# A helical minibinder at the surface of YceD

The target is the large ribosomal RNA subunit accumulation protein YceD from an unclassified betaproteobacterium, or possibly one domain of it.

Target sequence: MLQPAAIDGLAFARSAGVLKGRLGMESLPRLAQSGCSGSVVDFVLTGEINERGKPGLRLAVDGSVRLQCQRCLGNLDLSLRLEARLELAASEAEILAADDDMERVVAGREMRVAALVEDEVLLALPMVPKHEQCSAAAGLGADTKPSAFQALATLKKRSLSGG

Starting binder sequence: RRRINIERLIRMLARMIKLLRERGNGDAARLLKRKMKRTIRKFAKDGMSDEEAKEELEELVEQAIGNFPEAEQDELRDEMKRILRE

Backbone model:
């Protein structure tokens, strides 16, 4: 039986909790929206009190994601070996106002572990995935850059430029 | 001295992050801020050159631009290009 793992962030951090698991695409919907067609990752989430005396989380993620190469349009399997240290914060405003180098997440009583893992994977994805060496797919060179979508955007811009 | 465009890219990113949060895209804002902090940390620890930091920040600004409506993206790219020319 599969259950979505969730933690009380502050309690987990203060008890030095450890949670391990494996996640597939069914648990990582934001990856699908980012063009990922497959993923299997293992994670280890550990609670801690950091060197500043604040509650925090350590997250290790290992696995792979399948992307589409933007040069050849073939499958690109990207290996992941990620680590993050996160300090728990009271609010989003605190996170965005901070001007130090500490990474933070808002503490919650039911923090979804899959969302934390998905954040780390999303942070690691390249903006334009490409194999190191491959041939451009037929029709993807300069000839494929103009598209019907681009033409439609131009028409909409013309109708608005009266102002 | 050659770090002026790095500082300006960071300020541009910070402004874009604030705008995304104000417009309700808090998830994008949070992730972009985390990636910006990772880049600054590597640069501060001499883990990358000025040119590498500039390239990473340029890539991150481009990623941030993708969270804005298409109508605004050209202006934002023009701003980035002006900063990179300095």
């Amino acid at each position: 039986m599969l259950q979505p793992a969730a933690i009380d962030g502050l309690a987990f951090a203060r008890s030095a909790g450890v949670l391990k698991g494996r996640l597939g695409m069914e648990s990582l919907p934001r990856l699908a929206q980012s063009g990922c067609s497959g993923s299997v990752v293992d994670f280890v989430l550990t609670g801690e009190i950091n060197e500043r005396g604040k509650p925090g989380l350590r997250l290790a993620v290992d696995g792979s994601v399948r992307l589409q190469c933007q040069r050849c349009l073939g499958n690109l399997d990207l290996s992941l070996r990620l680590e993050a240290r996160l300090e728990l914060a009271a609010s989003e405003a605190e996170i965005l106002a901070a001007d130090d180098d500490m990474e933070r997440v808002v503490a919650g009583r039911e923090m979804r572990v899959a969302a934390l893992v998905e954040d780390e994977v999303l942070l690691a994805l390249p903006m334009v995935p490409k194999h190191e060496q491959c041939s451009a797919a037929a029709g993807l060179g300069a000839d494929t850059k103009p598209s019907a979508f681009q033409a439609l955007a131009t028409l909409k811009k013309r109708s608005l430029s009266g102002g | 001295r050659r770090r002026i465009n790095i500082e300006r890219l960071i300020r541009m990113l910070a402004r874009m992050i604030k705008l995304l949060r104000e417009r309700g895209n808090g998830d994008a804002a949070r992730l972009l801020k985390r990636k910006m902090k990772r880049t600054i940390r590597k640069f501060a620890k001499d883990g990358m050159s000025d040119e590498e930091a500039k390239e990473e920040l340029e890539e991150l600004v481009e990623q941030a631009i993708g969270n804005f409506p298409e109508a605004e993206q050209d202006e934002l790219r023009d701003e980035m290009k002006r900063i990179l020319r300095e």

The starting design is an 86-residue minibinder that meets the target mainly through its second helix. Binder Leu31 rests against Asp119, Leu122 and Leu123 on a target helix, and binder Lys35 also leans on Leu123. Binder Arg34 and Arg38 form salt bridges with target Glu103 and Glu120, while Lys37 and Arg41 reach the acidic loop around target Asp100 and Asp101. Binder Arg21, Arg30 and Lys33 face the target helix bearing Glu92, Ile95 and Leu96. From the binder's third helix, Glu62 touches target Met127.

All structures and outcomes here are computed, and none is measured in an assay. Edits always refer to the binder, and each design is built on and compared with the best design so far.

## Leu31Glu + Arg41Lys

Predicted engagement of the target by the Leu31Glu + Arg41Lys variant wanes sharply, and no reliable binding arrangement emerges. Leu31 had fitted against target Leu122 and Leu123, beside Asp119. Glutamate would bring a negative charge to this largely nonpolar spot, next to another acid. Lysine keeps the charge of Arg41 but may not reproduce its bonds to target Asp101 and Glu103. Either edit could be responsible, and neither is kept.

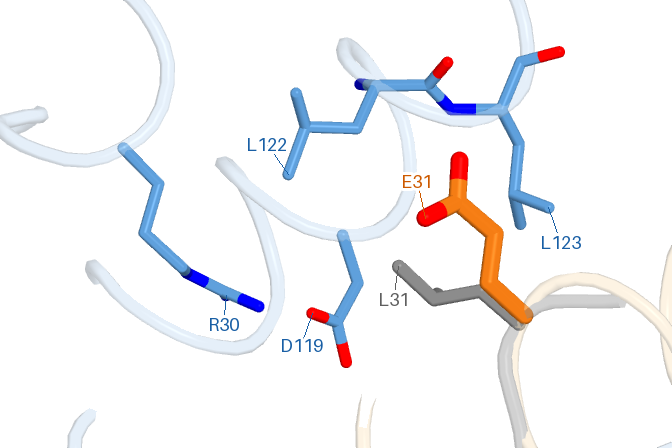
Leu31Glu, laid onto the earlier pose near target Arg30, Asp119, Leu122 and Leu123, with the old side chain gray, the new one orange and target residues blue. Only one of the repeated predictions is pictured each time, with dashes for its possible hydrogen bonds; a bond that most other predictions lack is treated as absent in the text.

## Arg34Met + Arg38Tyr + Glu62Tyr

As a variant of the best design so far, Arg34Met + Arg38Tyr + Glu62Tyr is predicted to be a far weaker binder, with no trustworthy pose. Both arginines had paired with target Glu103 and Glu120, and neither replacement can form a salt bridge. That loss is a plausible cause, although the edit at position 62, beside target Met127, may contribute. The starting design stays.

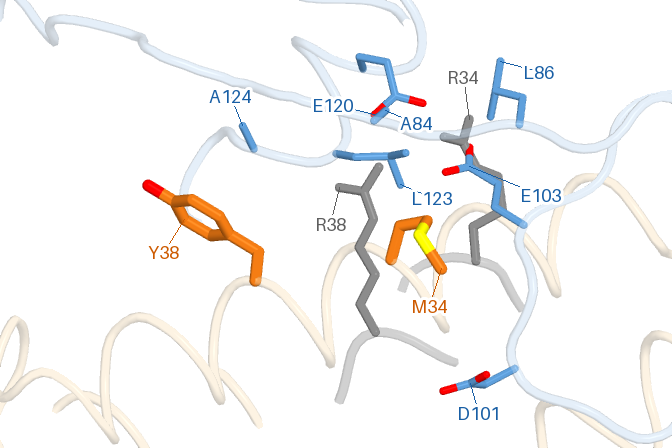
Arg34Met and Arg38Tyr, with target residues including Asp101, Glu103, Glu120 and Leu123.

## Arg30His + Glu59Gln

With Arg30His + Glu59Gln, predicted binding comes out about equal to that of the best design so far. Binder Arg30 had bridged to target Glu92 while lying near the target's own Arg30, a like charge. Histidine gives up both relationships and only grazes target Arg104 and Asp119. Binder Gln59 and Leu60 now settle against target Met127, while Glu62 leaves it. Gains and losses may cancel, and the edits are not retained.

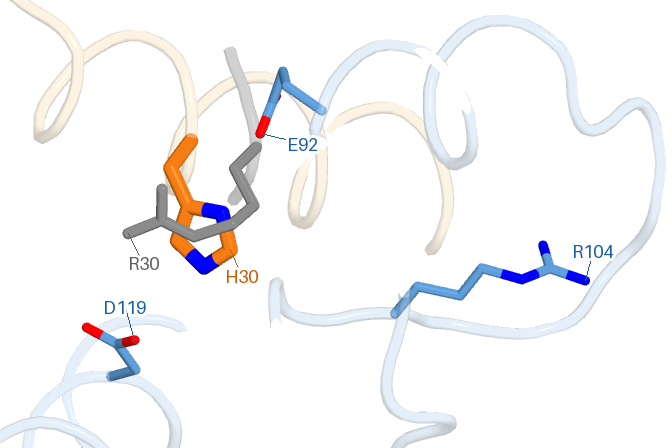
Arg30His, with target Glu92, Arg104 and Asp119.

## Arg34Trp + Glu70Arg

In this binder, Arg34Trp + Glu70Arg greatly reduces predicted binding and leaves the placement uncertain. Glu70, in the fourth helix, had no lasting contact with the target, so suspicion falls on position 34. Tryptophan offers nonpolar surface but cannot replace arginine's charged hydrogen bonds to target Glu103 and Glu120. Both edits are dropped.

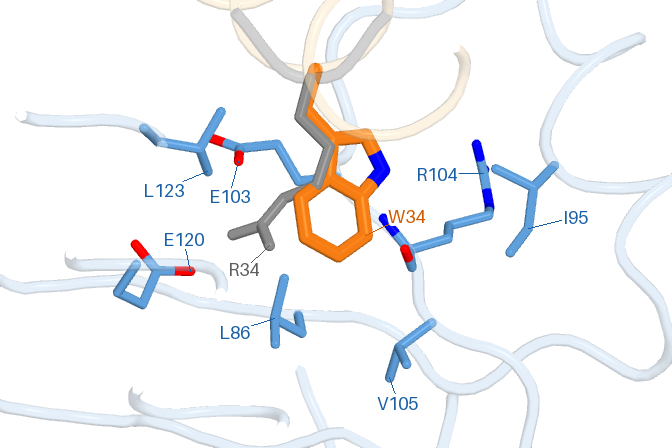
Arg34Trp, laid onto the earlier pose among target residues including Glu103, Glu120 and Leu123.

## Leu31Met + Arg34Lys + Gln63Met

The Leu31Met + Arg34Lys + Gln63Met variant is predicted to bind far less tightly than the best design so far, again without a dependable pose. Lysine preserves the charge at position 34, but its single amino group may span the two target glutamates less well than arginine's broad guanidinium. Methionine also reshapes the contact at position 31, and replaces a Gln63 that only brushed target Met127. The effects cannot be separated, and the starting design stands.

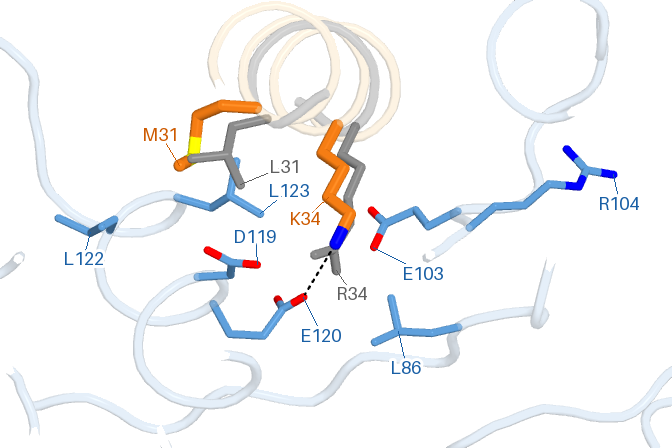
Arg34Lys and Leu31Met, with target residues including Glu103, Asp119, Glu120, Leu122 and Leu123.

## Ile40Met + Glu59Ile

Within the binder, Ile40Met + Glu59Ile increases predicted affinity for the target. Glu59 had scarcely reached target Met127, whereas isoleucine lies against it, a suitable pairing of nonpolar side chains. Position 40 makes no consistent target contact before or after, though it could act indirectly.

The binder also shifts. Its Asp27 gains a salt bridge to target Arg112 and a backbone hydrogen bond with target Arg30. Binder Arg21 moves from target Leu96 to Glu92, and binder Arg30 loses its bridge to Glu92. Neither edit can be credited alone, and both are carried forward in the new best design so far.

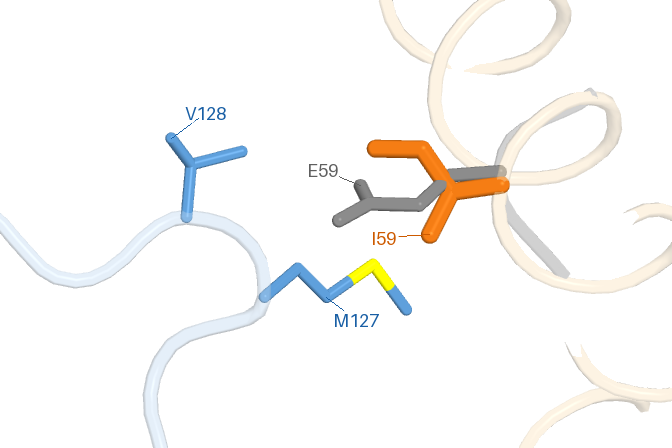
Glu59Ile beside target Met127 and Val128, with the old binder laid onto the new pose.

## Lys33Glu + Ala71His

Modelled engagement of the target by the Lys33Glu + Ala71His variant wanes. In the current pose, binder Lys33 bridges to target Glu92 and touches Leu96. Glutamate makes only glancing contact with Ile95 and Leu96, and binder Lys37 loses a hydrogen bond to the Ile95 backbone. Position 71 stays clear of the target, so a negative charge near Glu92 is the likelier difficulty. The edits are discarded.

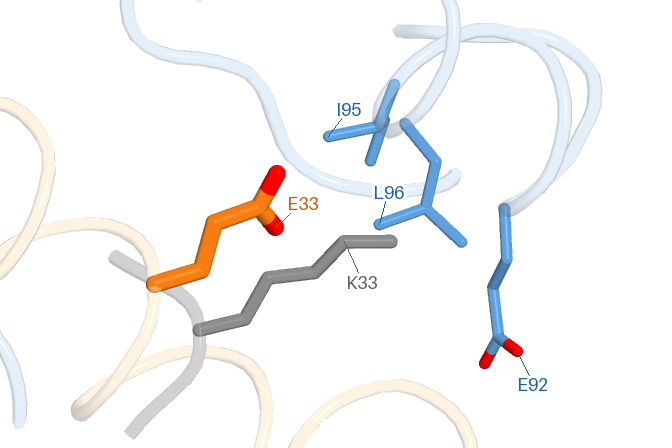
Lys33Glu, with target Glu92, Ile95 and Leu96.

## Ile4Ala + Glu62Asn

Relative to the best design so far, Ile4Ala + Glu62Asn is predicted to be a much weaker binder. The pose moves, Asn62 meets target Phe149, and binder Lys37 trades its backbone partner Ile95 for Met102. These contacts do not explain so large a drop. Position 4 has no steady target contact, but shortening it might loosen the binder's own fold. The pair is not kept.

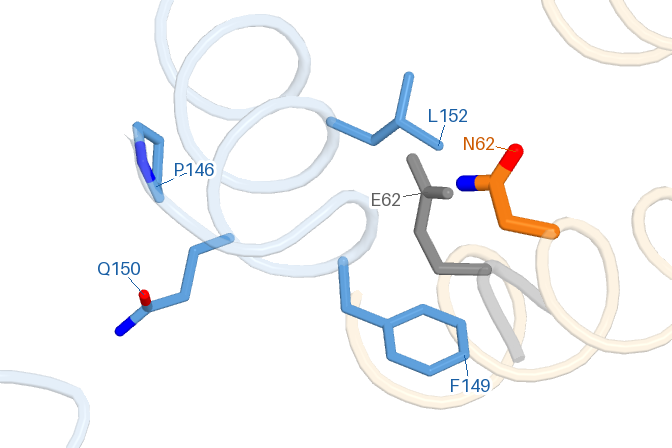
Glu62Asn, with target Pro146, Phe149, Gln150 and Leu152.

## Leu31Met + Arg41Ala + Ala71Gln

With Leu31Met + Arg41Ala + Ala71Gln, computed binding comes out weaker than for the best design so far. Met31 still touches target Asp119 and Leu123 but misses Leu122, suggesting that branched leucine fits better. Ala41 forfeits arginine's salt bridge to target Asp101 and hydrogen bond to the Asp100 backbone. Gln71 remains away from the interface. As the pose shifts, binder Asp27 leaves target Arg30 and Arg112 and approaches the like-charged Glu92. None of these edits goes forward.

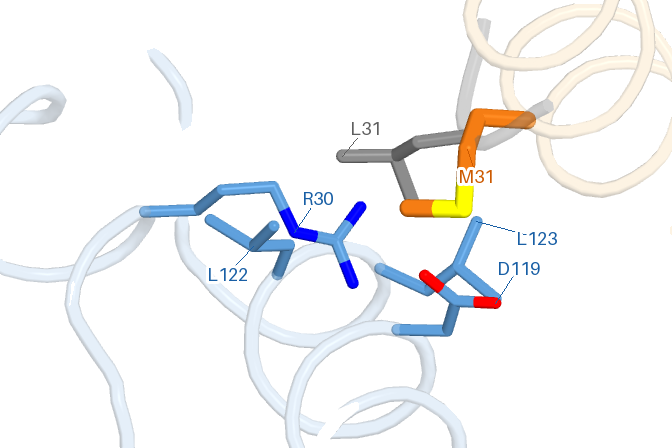
Leu31Met, with target Arg30, Asp119, Leu122 and Leu123.

## Lys35Leu + Ile59Phe

In this binder, Lys35Leu + Ile59Phe reduces predicted binding. Leu35 keeps the contact with target Leu123 and adds Phe149, while Phe59 still meets Met127. However, the binder shifts and its Asp27 again loses target Arg30 and Arg112. New bonds from binder Lys33 to the Leu96 backbone and from Lys37 to Asp100 apparently do not compensate. The added nonpolar surface may favor a poorer overall placement, and both edits are set aside.

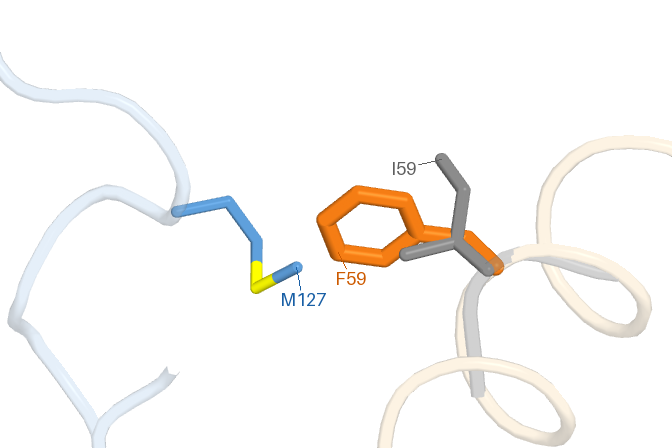
Ile59Phe beside target Met127, with the old binder laid onto the new pose.

## Arg34Phe + Glu62Leu

The Arg34Phe + Glu62Leu variant is expected to bind far less tightly than the best design so far, and cannot be placed with confidence. Phenylalanine might cover target Leu123 but offers no hydrogen bonds to Glu103 and Glu120. Since binder Glu62 no longer had a stable target contact, position 34 is the more probable cause. Neither edit is adopted.

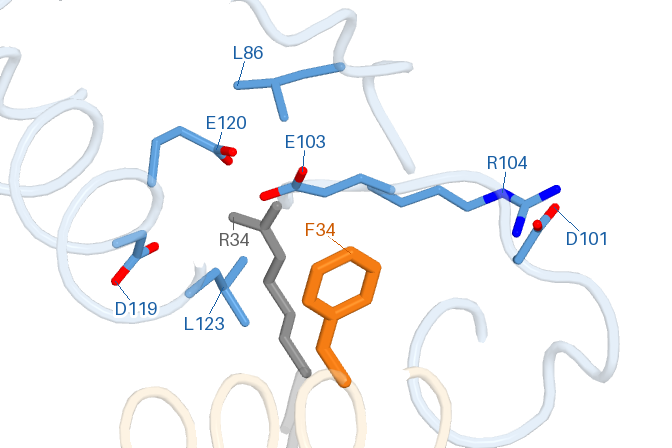
Arg34Phe, with target residues including Glu103, Asp119, Glu120 and Leu123.

## Arg34Leu + Pro69Ala

Within the binder, Arg34Leu + Pro69Ala sharply decreases predicted affinity, leaving no credible pose. Pro69 lies in a loop away from the interface. Leucine, like the other replacements for Arg34, lacks the guanidinium that joined target Glu103 and Glu120. Each replacement has come with other edits, but their shared outcome points to a need for arginine itself. The best design so far is unchanged.

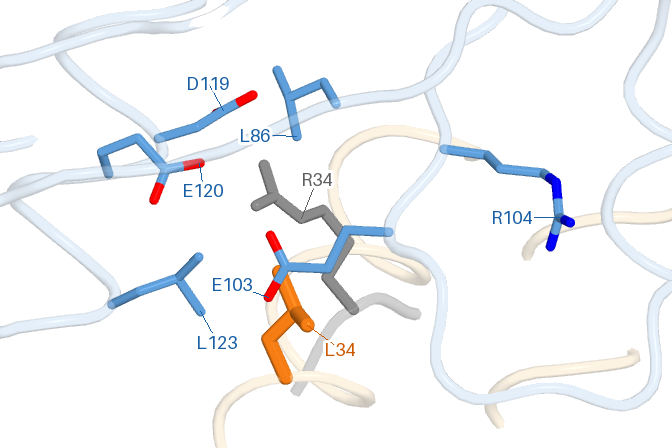
Arg34Leu, with target residues including Glu103, Asp119, Glu120 and Leu123.

## Arg38Asn + Ala71Trp

Predicted engagement of the target by the Arg38Asn + Ala71Trp variant falls steeply, and no convincing arrangement remains. Arg38 had bridged to target Glu103 while lying along Leu123. Short, neutral asparagine is poorly suited to either role, which may explain the loss, although a bulky tryptophan at the noncontacting position 71 could also matter. Both edits are left behind.

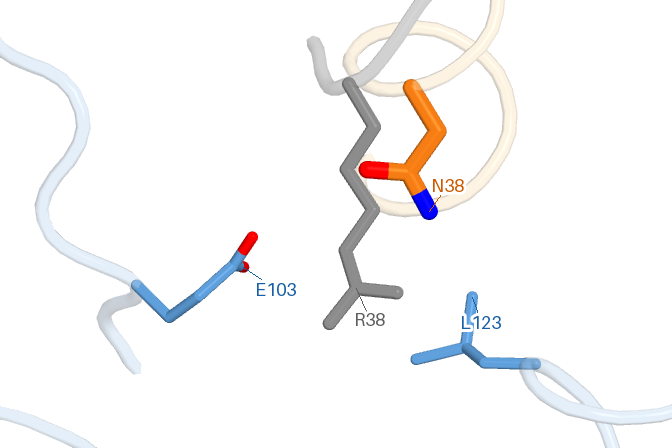
Arg38Asn, with target Glu103 and Leu123.

## Lys45Arg + Gly66Gln + Leu84Val

As a variant of the best design so far, Lys45Arg + Gly66Gln + Leu84Val is a stronger predicted binder. Arg45, in the second helix, keeps lysine's salt bridge to target Asp101 and may hold it with better geometry. Gln66 only skims target Ser159, but replacing glycine could steady the third helix. Position 84 stays off the interface. The pose shifts, yet the contacts reveal no clear source for the gain. All three edits are carried forward.

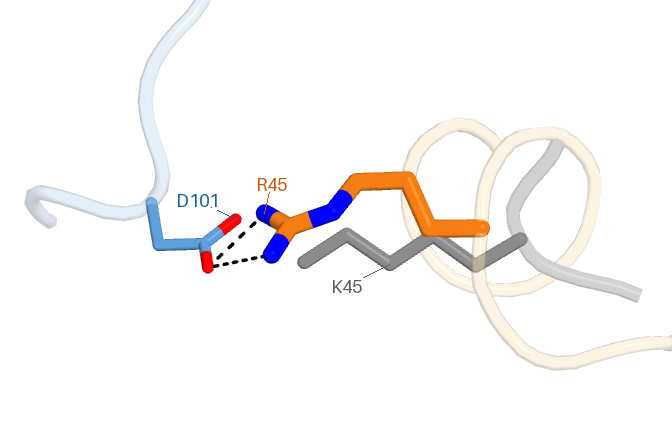
Lys45Arg, with target Asp101.

## Lys33Ala + Glu62Asn

With Lys33Ala + Glu62Asn, predicted binding comes out stronger than for the best design so far, and both edits are kept. Ala33 gives up the salt bridge to target Glu92 and the contact with Ile95, while Asn62 has no persistent target partner. The binder resettles, bringing its Ile17 against target Glu92 and its Arg30 against Leu116, at the cost of backbone hydrogen bonds from Asp27 and Lys37.

A small side chain at position 33 may make room for this fit. The lysine's bridge appears dispensable, so the earlier Lys33Glu result more likely reflects repulsion. Likewise, the earlier drop with Glu62Asn may owe more to Ile4Ala, although the backgrounds differ.

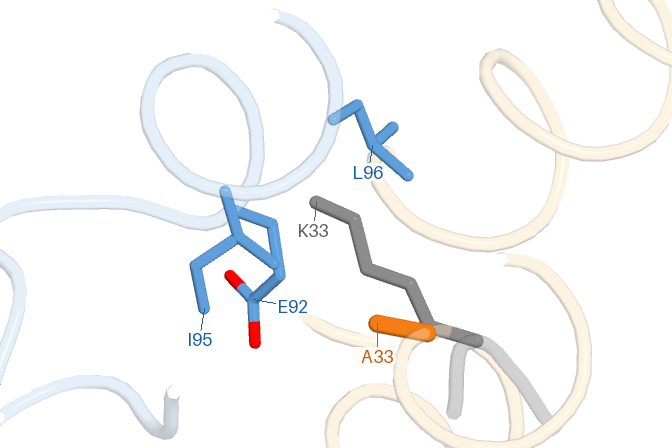
Lys33Ala, with target Glu92, Ile95 and Leu96.

## The resulting design

The best design overall carries Lys33Ala + Ile40Met + Lys45Arg + Glu59Ile + Glu62Asn + Gly66Gln + Leu84Val. Its predicted binding is far stronger than that of the start, and its interface is modelled with confidence.

Final binder sequence: RRRINIERLIRMLARMIKLLRERGNGDAARLLARKMKRTMRKFARDGMSDEEAKEELEILVNQAIQNFPEAEQDELRDEMKRIVRE

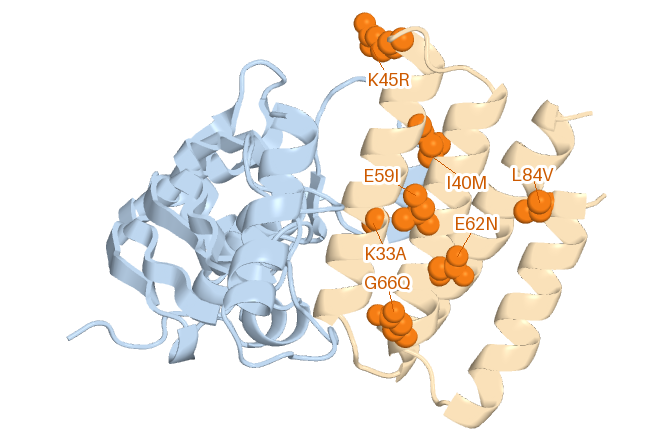
The whole final complex, with the target pale blue, the binder pale orange and side chains that differ from the start as orange spheres.

## What this target wants from a binder

The predictions favor a helix that presents arginines to the target's acids. Binder Arg34 joins Glu103 and Glu120, Arg38 supports it at Glu103, and Arg41 and Arg45 hold Asp101. Toward the other end, binder Arg30 pairs with Asp119, Asp27 with Arg112, and Arg21 with Glu92.

Among these charges, the models favor well-fitted aliphatic groups: binder Leu31 against target Leu122 and Leu123, Ile17 and Met36 against Leu96, and Ile59 against Met127. The long chain of Lys35 covers Leu123, and Lys37 lies along Ile95 and Leu96 while bonding to the target backbone. A small, neutral residue suits position 33.

The predictions argue most consistently against replacing Arg34, even with lysine. They also disfavor replacing Leu31, Arg38 or Arg41, placing an acid at position 33, and adding nonpolar bulk that moves Asp27 away from target Arg112. Because every design combines edits, these preferences are inferences from the series as a whole.